A phenylalanine on a β-strand lies at the centre of this site, with methionine, histidine and several polar side chains around it. The target is a bacterial HicA family toxin from a type II toxin-antitoxin system, and the binder is a nanobody. Every structure and every effect on binding here is computed, not measured.

Target sequence: MGKKEKLLESAKNSAKNYKFNDLIKLAEYHGFVFKRQKGSHIMMNHPDKSIFMNFQERNGEAKPFQVKQLLDAIEEHNL

Starting nanobody: EVQLVESGGGLVQPGGSLTLSCAASGFTISDYDMAWYRQAPGKKRELVAGIIVGGGEVYADSVKGRFTISRDNAKNSVYLQMNSLRAEDTAVYYCAAYDTRSSSGRGLQYWGQGTLVTVSS

Co-folded model of the target and the binder:
């Protein structure tokens, strides 16, 4: 099982306490591209599917609903 | 019913200016990250500008310094001010809204019908 698959499985098993850097890596593995950072916000775009996402760090962790938001986008758009 | 309605498109000469508007109904834009995308004929749809809840903005490199995205929560509307227009800005421009508070897979993004901008001599 590769790094992409491990990050995806970890996010599916527990969005709680998911590390922010892992959320960003998971998004990048699924085609999201960094556009801008402003403070604790990282803004990303999926150029093929036109999906704009704003991820916010919280003490090194991702917000659980944003992990789920990314997982839902991956499933809905077959990313 | 959720709806986004773009307006303000039209024919404009190179170097000209145009303001696009996007009026939202059925939801409150203050809770949404908002974006403008555009699609030229035969090309992929591309991000033009985004504005997050709390006011951070992002722009495509091709429009930086020429376009400005803004939101007016009282009018439930988003705007794209386009200055110094070029032929390559010719496209259909779409407004999109992205729910920042929902973990549901349904209704995560909404799209308008688009407004055509033609930049030609």
């Amino acid at each position: 099982m590769g790094k992409k698959e491990k990050l995806l499985e970890s996010a599916k098993n527990s969005a709680k306490n998911y590390k922010f850097n892992d959320l960003i890596k998971l998004a990048e593995y699924h085609g999201f591209v960094f556009k801008r950072q402003k403070g604790s916000h990282i803004m990303m775009n999926h150029p093929d599917k036109s999906i704009f996402m704003n991820f916010q760090e919280r003490n090194g962790e991702a917000k659980p609903f944003q992990v789920k938001q990314l997982l839902d986008a991956i499933e809905e758009h077959n990313l | 019913e959720v709806q986004l309605v773009e307006s303000g498109g039209g024919l404009v000469q190179p170097g000209g200016s145009l303001t696009l508007s996007c009026a939202a109904s059925g939801f409150t834009i203050s809770d949404y990250d908002m974006a403008w995308y555009r699609q030229a004929p035969g090309k992929k749809r591309e991000l033009v500008a985004g504005i997050i809840v709390g006011g951070g903005e992002v722009y495509a490199d091709s429009v930086k310094g020429r376009f400005t995205i803004s939101r007016d929560n009282a009018k439930n509307s988003v705007y794209l001010q386009m200055n110094s227009l070029r032929a390559e800005d010719t496209a259909v421009y779409y407004c999109a809204a992205y729910d920042t508070r929902s973990s549901s897979g349904r209704g995560l993004q909404y799209w308008g019908q688009g407004t055509l901008v033609t930049v030609s001599s």

Numbering runs sequentially along each chain, not by an antibody scheme. Initially, binder Asp33, Leu47, Ile52, Val58 and Tyr98 surround that phenylalanine, target Phe52.

## Trial 1: Asp33Glu + Ile52Gln + Gly56Ala

Binder Asp33 in CDR1 rests on target Phe52. In CDR2, Ile52 covers target His41, Met43, Phe52 and Asn54, while Gly56 grazes target Lys38. The combination is predicted to be strongly deleterious and is dropped. The variant cannot be placed reliably. A polar glutamine may suit this largely nonpolar patch poorly, but no mutation is isolated.

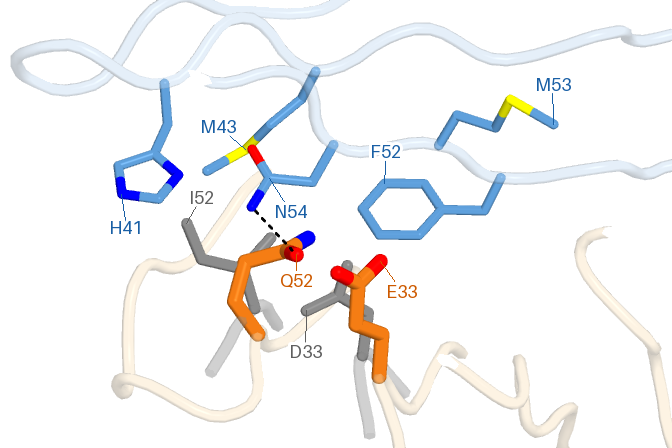
Ile52Gln + Asp33Glu, with old side chains gray and new ones orange, beside target His41, Met43, Phe52 and Asn54 in blue. Each close-up shows one of several predicted models, with close polar atoms joined by dashes; the discussion ignores those that don't recur across predictions.

## Trial 2: Met34Leu

Binder Met34 in CDR1 has no consistent contact with the target. Leucine is predicted to be beneficial and enters the working design. It only brushes target Phe52, so the gain may be indirect, perhaps through packing beneath the loop.

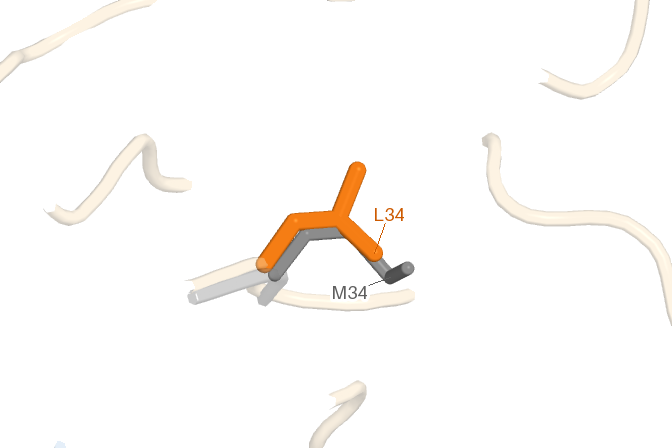
Met34Leu, with no target residue near enough to draw.

## Trial 3: Glu57Thr + Ser102Gly + Leu108Ile

Binder Glu57 (CDR2) and Ser102 (CDR3) make backbone hydrogen bonds to target Arg36 and Gln69, respectively; binder Leu108 has no regular partner. The predicted effect is neutral, and the working design stands. Thr57 keeps its bond, which needs no particular side chain, while Gly102 merely skims target Phe65.

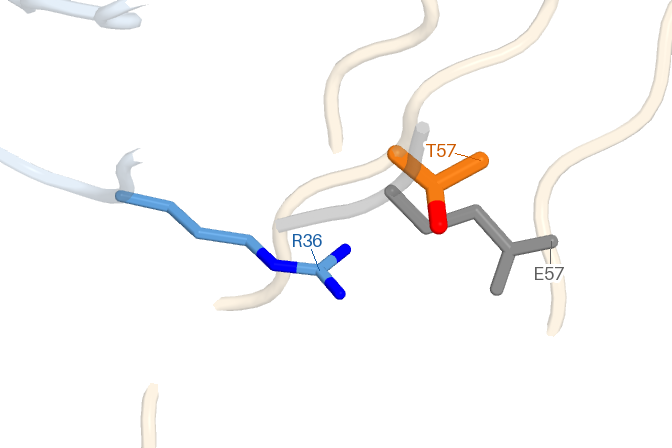
Glu57Thr beside target Arg36.

## Trial 4: Asp99Pro + Leu108Val

In the binder's CDR3, Asp99 forms a backbone hydrogen bond to target Gln69, and Leu108 makes no lasting contact. Predicted to be beneficial, the pair is carried forward. Pro99 preserves the bond, Val108 just reaches target Glu76, and binder Ser102 now lies against target Phe65. Proline may stiffen the loop in a useful shape, though either mutation could be responsible.

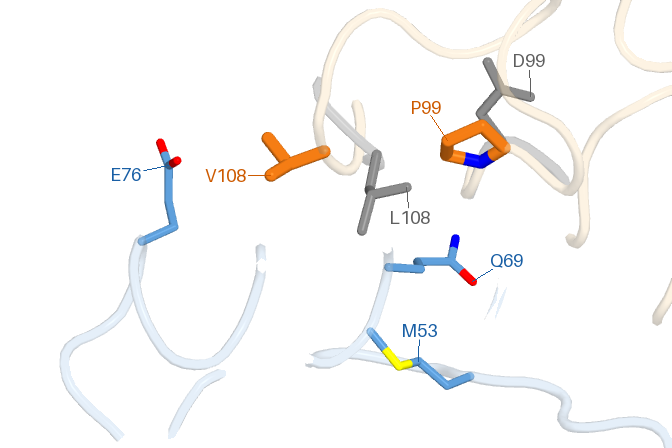
Asp99Pro + Leu108Val with target Met53, Gln69 and Glu76.

## Trial 5: Thr100Ala

Binder Thr100 in CDR3 has only glancing contact with target Phe65. Alanine is predicted to be strongly deleterious and is discarded. No dependable binding mode emerges, a loss that so slight a contact does not explain.

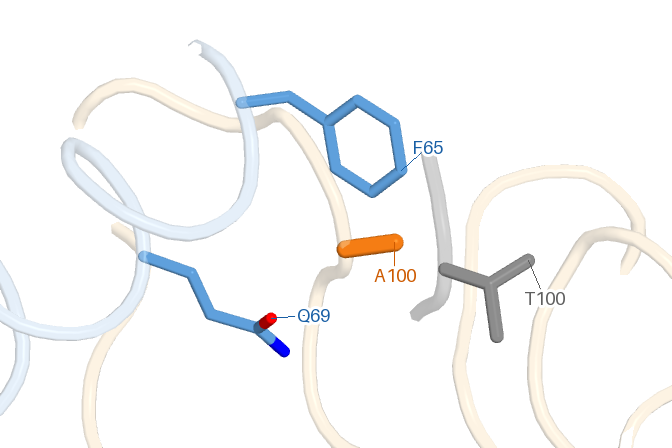
Thr100Ala near target Phe65 and Gln69.

## Trial 6: Val58Met + Gly107Val

Binder Val58 in CDR2 sits against target Lys35, Arg36, Met43 and Phe52, whereas Gly107 in CDR3 has no stable partner. Together the mutations are predicted to be deleterious, and neither is kept. Met58 meets the same residues, and Val107 finds none. The longer methionine may fit less neatly, but the contacts leave the cause open.

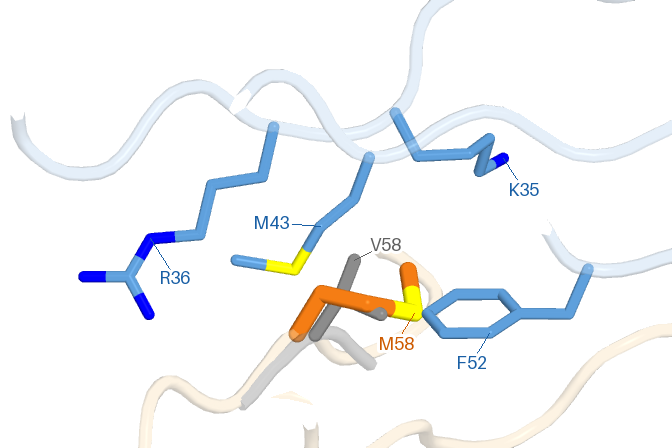
Val58Met among target Lys35, Arg36, Met43 and Phe52.

## Trial 7: Asp33Asn

Binder Asp33, which leans on target Phe52, becomes an amide of similar size. The prediction is strongly deleterious, so aspartate stays. Asn33 still meets the ring, suggesting that aspartate's charge or hydrogen-bonding pattern matters beyond that contact.

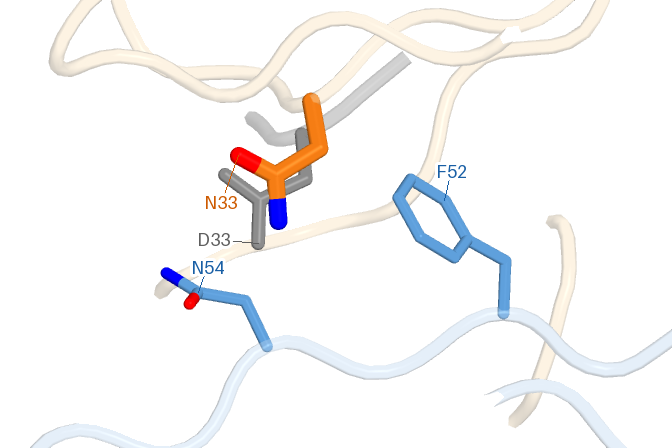
Asp33Asn beside target Phe52 and Asn54.

## Trial 8: Asp33Asn + Ile52Tyr + Gln109Phe

Binder Asp33 and Ile52 both touch target Phe52, and Gln109 in CDR3 hydrogen-bonds to the backbone of target Ser50. This set is predicted to be strongly deleterious and is set aside. The complex has no trustworthy arrangement. Asp33Asn could suffice to explain the loss, although tyrosine may also crowd the site, and phenylalanine lacks glutamine's hydrogen-bonding amide.

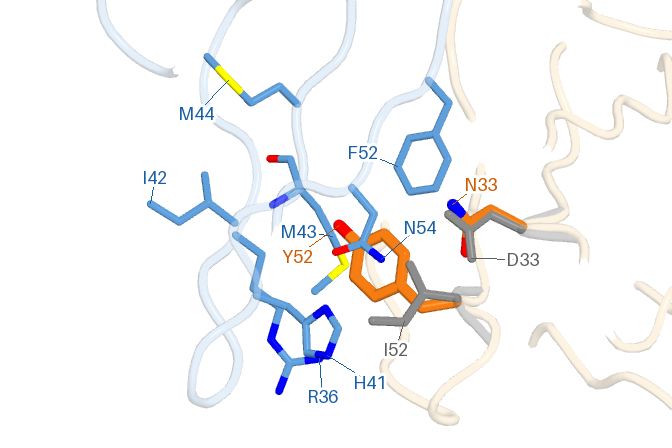
Ile52Tyr + Asp33Asn laid onto the earlier design's pose, near target His41, Met43, Phe52 and Asn54.

## Trial 9: Asp33Phe + Tyr98Leu + Val108Asp

Binder Asp33 and Tyr98 (CDR3) flank target Phe52, with the tyrosine also bonding to the backbone of target Ser50. Binder Val108 grazes target Glu76. A strongly deleterious effect is predicted, and the working design is unchanged. The variant's placement is uncertain. Possible causes include disturbed packing around Phe52 and repulsion between the new aspartate and Glu76.

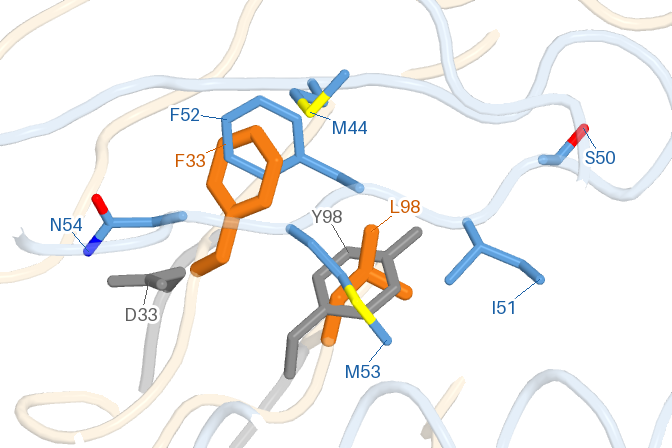
Tyr98Leu + Asp33Phe overlaid on the earlier design's pose, with target Ser50, Ile51, Phe52 and Met53.

## Trial 10: Val58Lys

Binder Val58 nestles among target Lys35, Arg36, Met43 and Phe52. Lysine is predicted to be strongly deleterious and is not retained. No convincing complex results, plausibly because a long, positive side chain is unwelcome beside two basic residues.

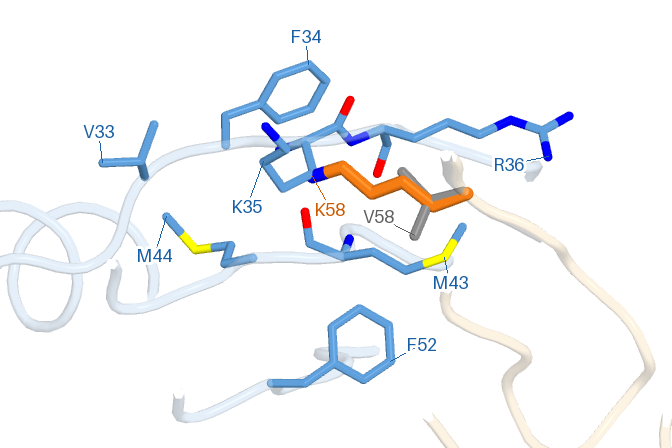
Val58Lys laid onto the earlier design's pose, beside target Lys35, Arg36, Met43 and Phe52.

## Trial 11: Gly54Ser + Gly56Ile + Gly107Val

Of these binder glycines in CDR2 and CDR3, only Gly56 reaches the target, lightly touching its Arg36, Lys38 and Met43. The combination is predicted to be beneficial and joins the working design.

Ile56 now covers target Arg36, Lys38, His41 and Met43, and Ser54 brushes His41. Val107 settles against target Phe65, Lys68 and Gln69, adding a backbone hydrogen bond to target Asp72. Binder Tyr37 gains a bond to the backbone of target Ile51, while binder Val58 releases Met43. New packing on both strands and helix probably helps. Val107 made no such contacts in trial 6, so its role seems to depend on the accompanying mutations.

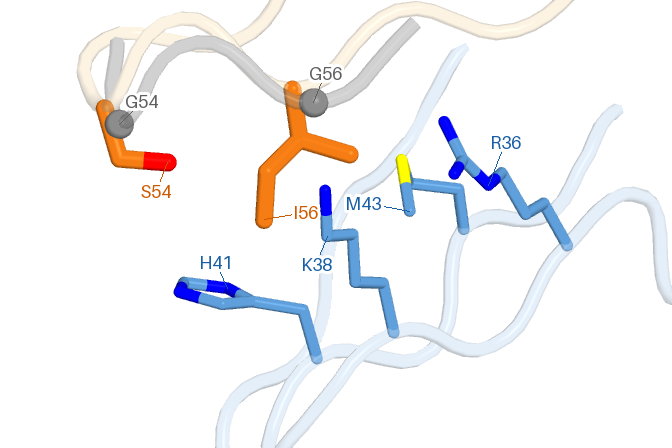
Gly56Ile + Gly54Ser with target Arg36, Lys38, His41 and Met43.

## Trial 12: Val107Thr

Binder Val107 lies along the target helix at Phe65, Lys68, Gln69 and Asp72. Exchanging a methyl for a hydroxyl is predicted to be deleterious, and valine remains. Thr107 touches Phe65 and hydrogen-bonds to Asp72 but loses Lys68 and Gln69. Binder Ala35 also leaves target Phe52, and binder Tyr37 loses its bond to target Ile51. As the shapes are similar, valine's nonpolar surface probably matters.

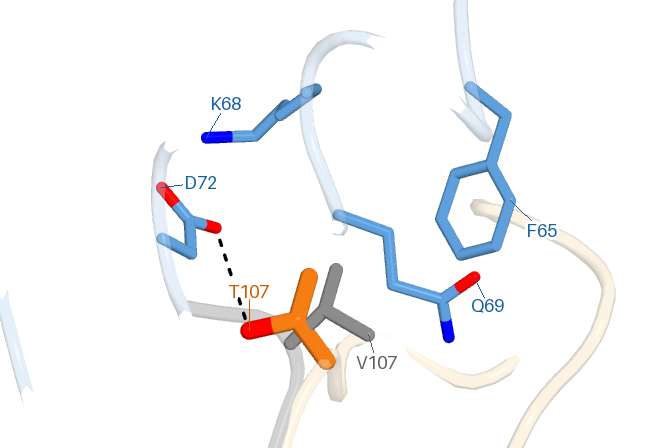
Val107Thr against target Phe65, Lys68, Gln69 and Asp72.

## Trial 13: Val58Met + Ser102Gly

Binder Val58 now contacts target Lys35, Arg36 and Phe52, and binder Ser102 rests on target Phe65. The pair is predicted to be deleterious and goes no further. Met58 adds target Met43, but Gly102 hardly reaches Phe65. Binder Tyr37, Ile56 and Val107 lose target Ile51, Arg36 and Lys68, respectively. Methionine may displace its neighbours, and glycine may loosen CDR3.

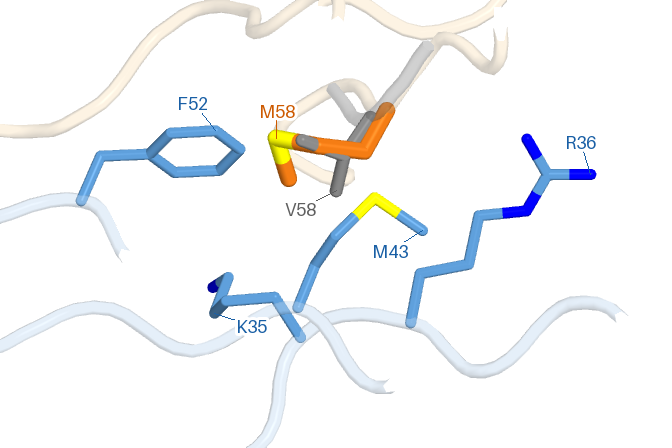
Val58Met beside target Lys35, Arg36, Met43 and Phe52.

## Trial 14: Glu57Arg + Val58Met + Ser102Gly

The preceding pair is joined by a charge reversal at binder Glu57, which has a backbone bond to target Arg36. Again the prediction is deleterious, and nothing is adopted. Arg57 retains the bond and binder Lys44 gains packing against target Asp48, but the losses of trial 13 recur, pointing to the shared mutations.

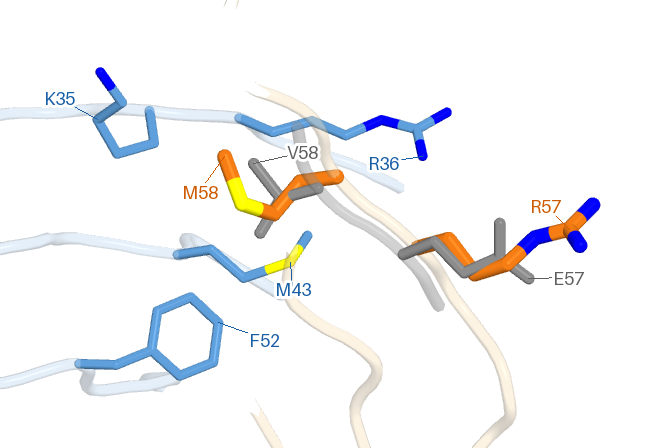
Val58Met + Glu57Arg with target Lys35, Arg36, Met43 and Phe52.

## Trial 15: Gly50Tyr

Binder Gly50 in CDR2 makes faint contact with target Phe52. Tyrosine, predicted to be strongly deleterious, is rejected. It presses on Phe52, but the nanobody shifts. Binder Arg106 gains a backbone bond with Phe52, while binder Ala35 loses that residue and binder Tyr37 loses its bonds to the backbones of target Ile51 and Phe52. Glycine probably leaves room that the target's ring needs.

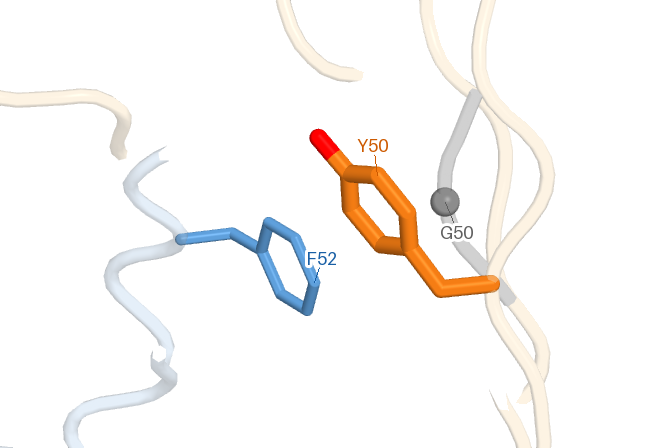
Gly50Tyr beside target Phe52.

## Trial 16: Glu57Arg + Thr100Ala

Binder Glu57 has its backbone bond to target Arg36, and binder Thr100 skims target Phe65. This pair is predicted to be neutral and is not carried forward. Both contacts persist, though binder Val107 loses target Lys68. The contrast with trial 5 suggests that the packing gained in trial 11, or Arg57 itself, makes alanine tolerable.

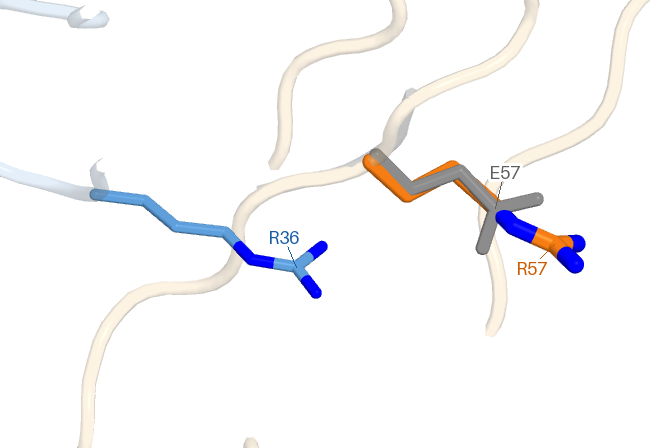
Glu57Arg beside target Arg36.

## The final design

The best design comes from trial 11 and carries Met34Leu + Gly54Ser + Gly56Ile + Asp99Pro + Gly107Val + Leu108Val. Together these are predicted to be strongly beneficial relative to the start, with a confidently modelled interface.

Final nanobody: EVQLVESGGGLVQPGGSLTLSCAASGFTISDYDLAWYRQAPGKKRELVAGIIVSGIEVYADSVKGRFTISRDNAKNSVYLQMNSLRAEDTAVYYCAAYPTRSSSGRVVQYWGQGTLVTVSS

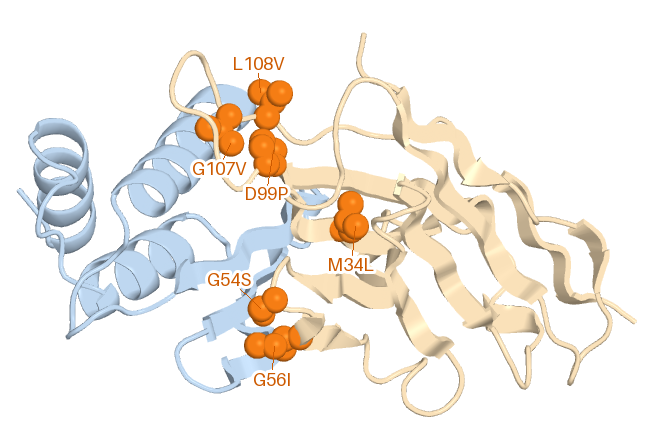
The final complex, with the target pale blue, the binder pale orange and side chains that differ from the start as orange spheres.

## What the target wants

The predictions favor a snug enclosure for target Phe52: binder Asp33, nonpolar Ala35, Leu47, Ile52 and Val58, and space left by Gly50. They also favor branched nonpolar side chains at binder positions 56 and 107, facing the target's strands and helix, alongside Leu34 and Pro99.

Polar contacts complete the modelled interface. Binder Tyr37 and Gln109 hydrogen-bond to the target backbone from Ser50 to Phe52, binder Lys44 pairs with target Asp48, and binder Arg106 pairs with target Glu75 and Glu76. Binder position 57, with its backbone bond, appears permissive.

On the binder, the predictions argue against replacing Asp33, adding bulk at 50, placing a long or positive side chain at 58, or making 107 polar.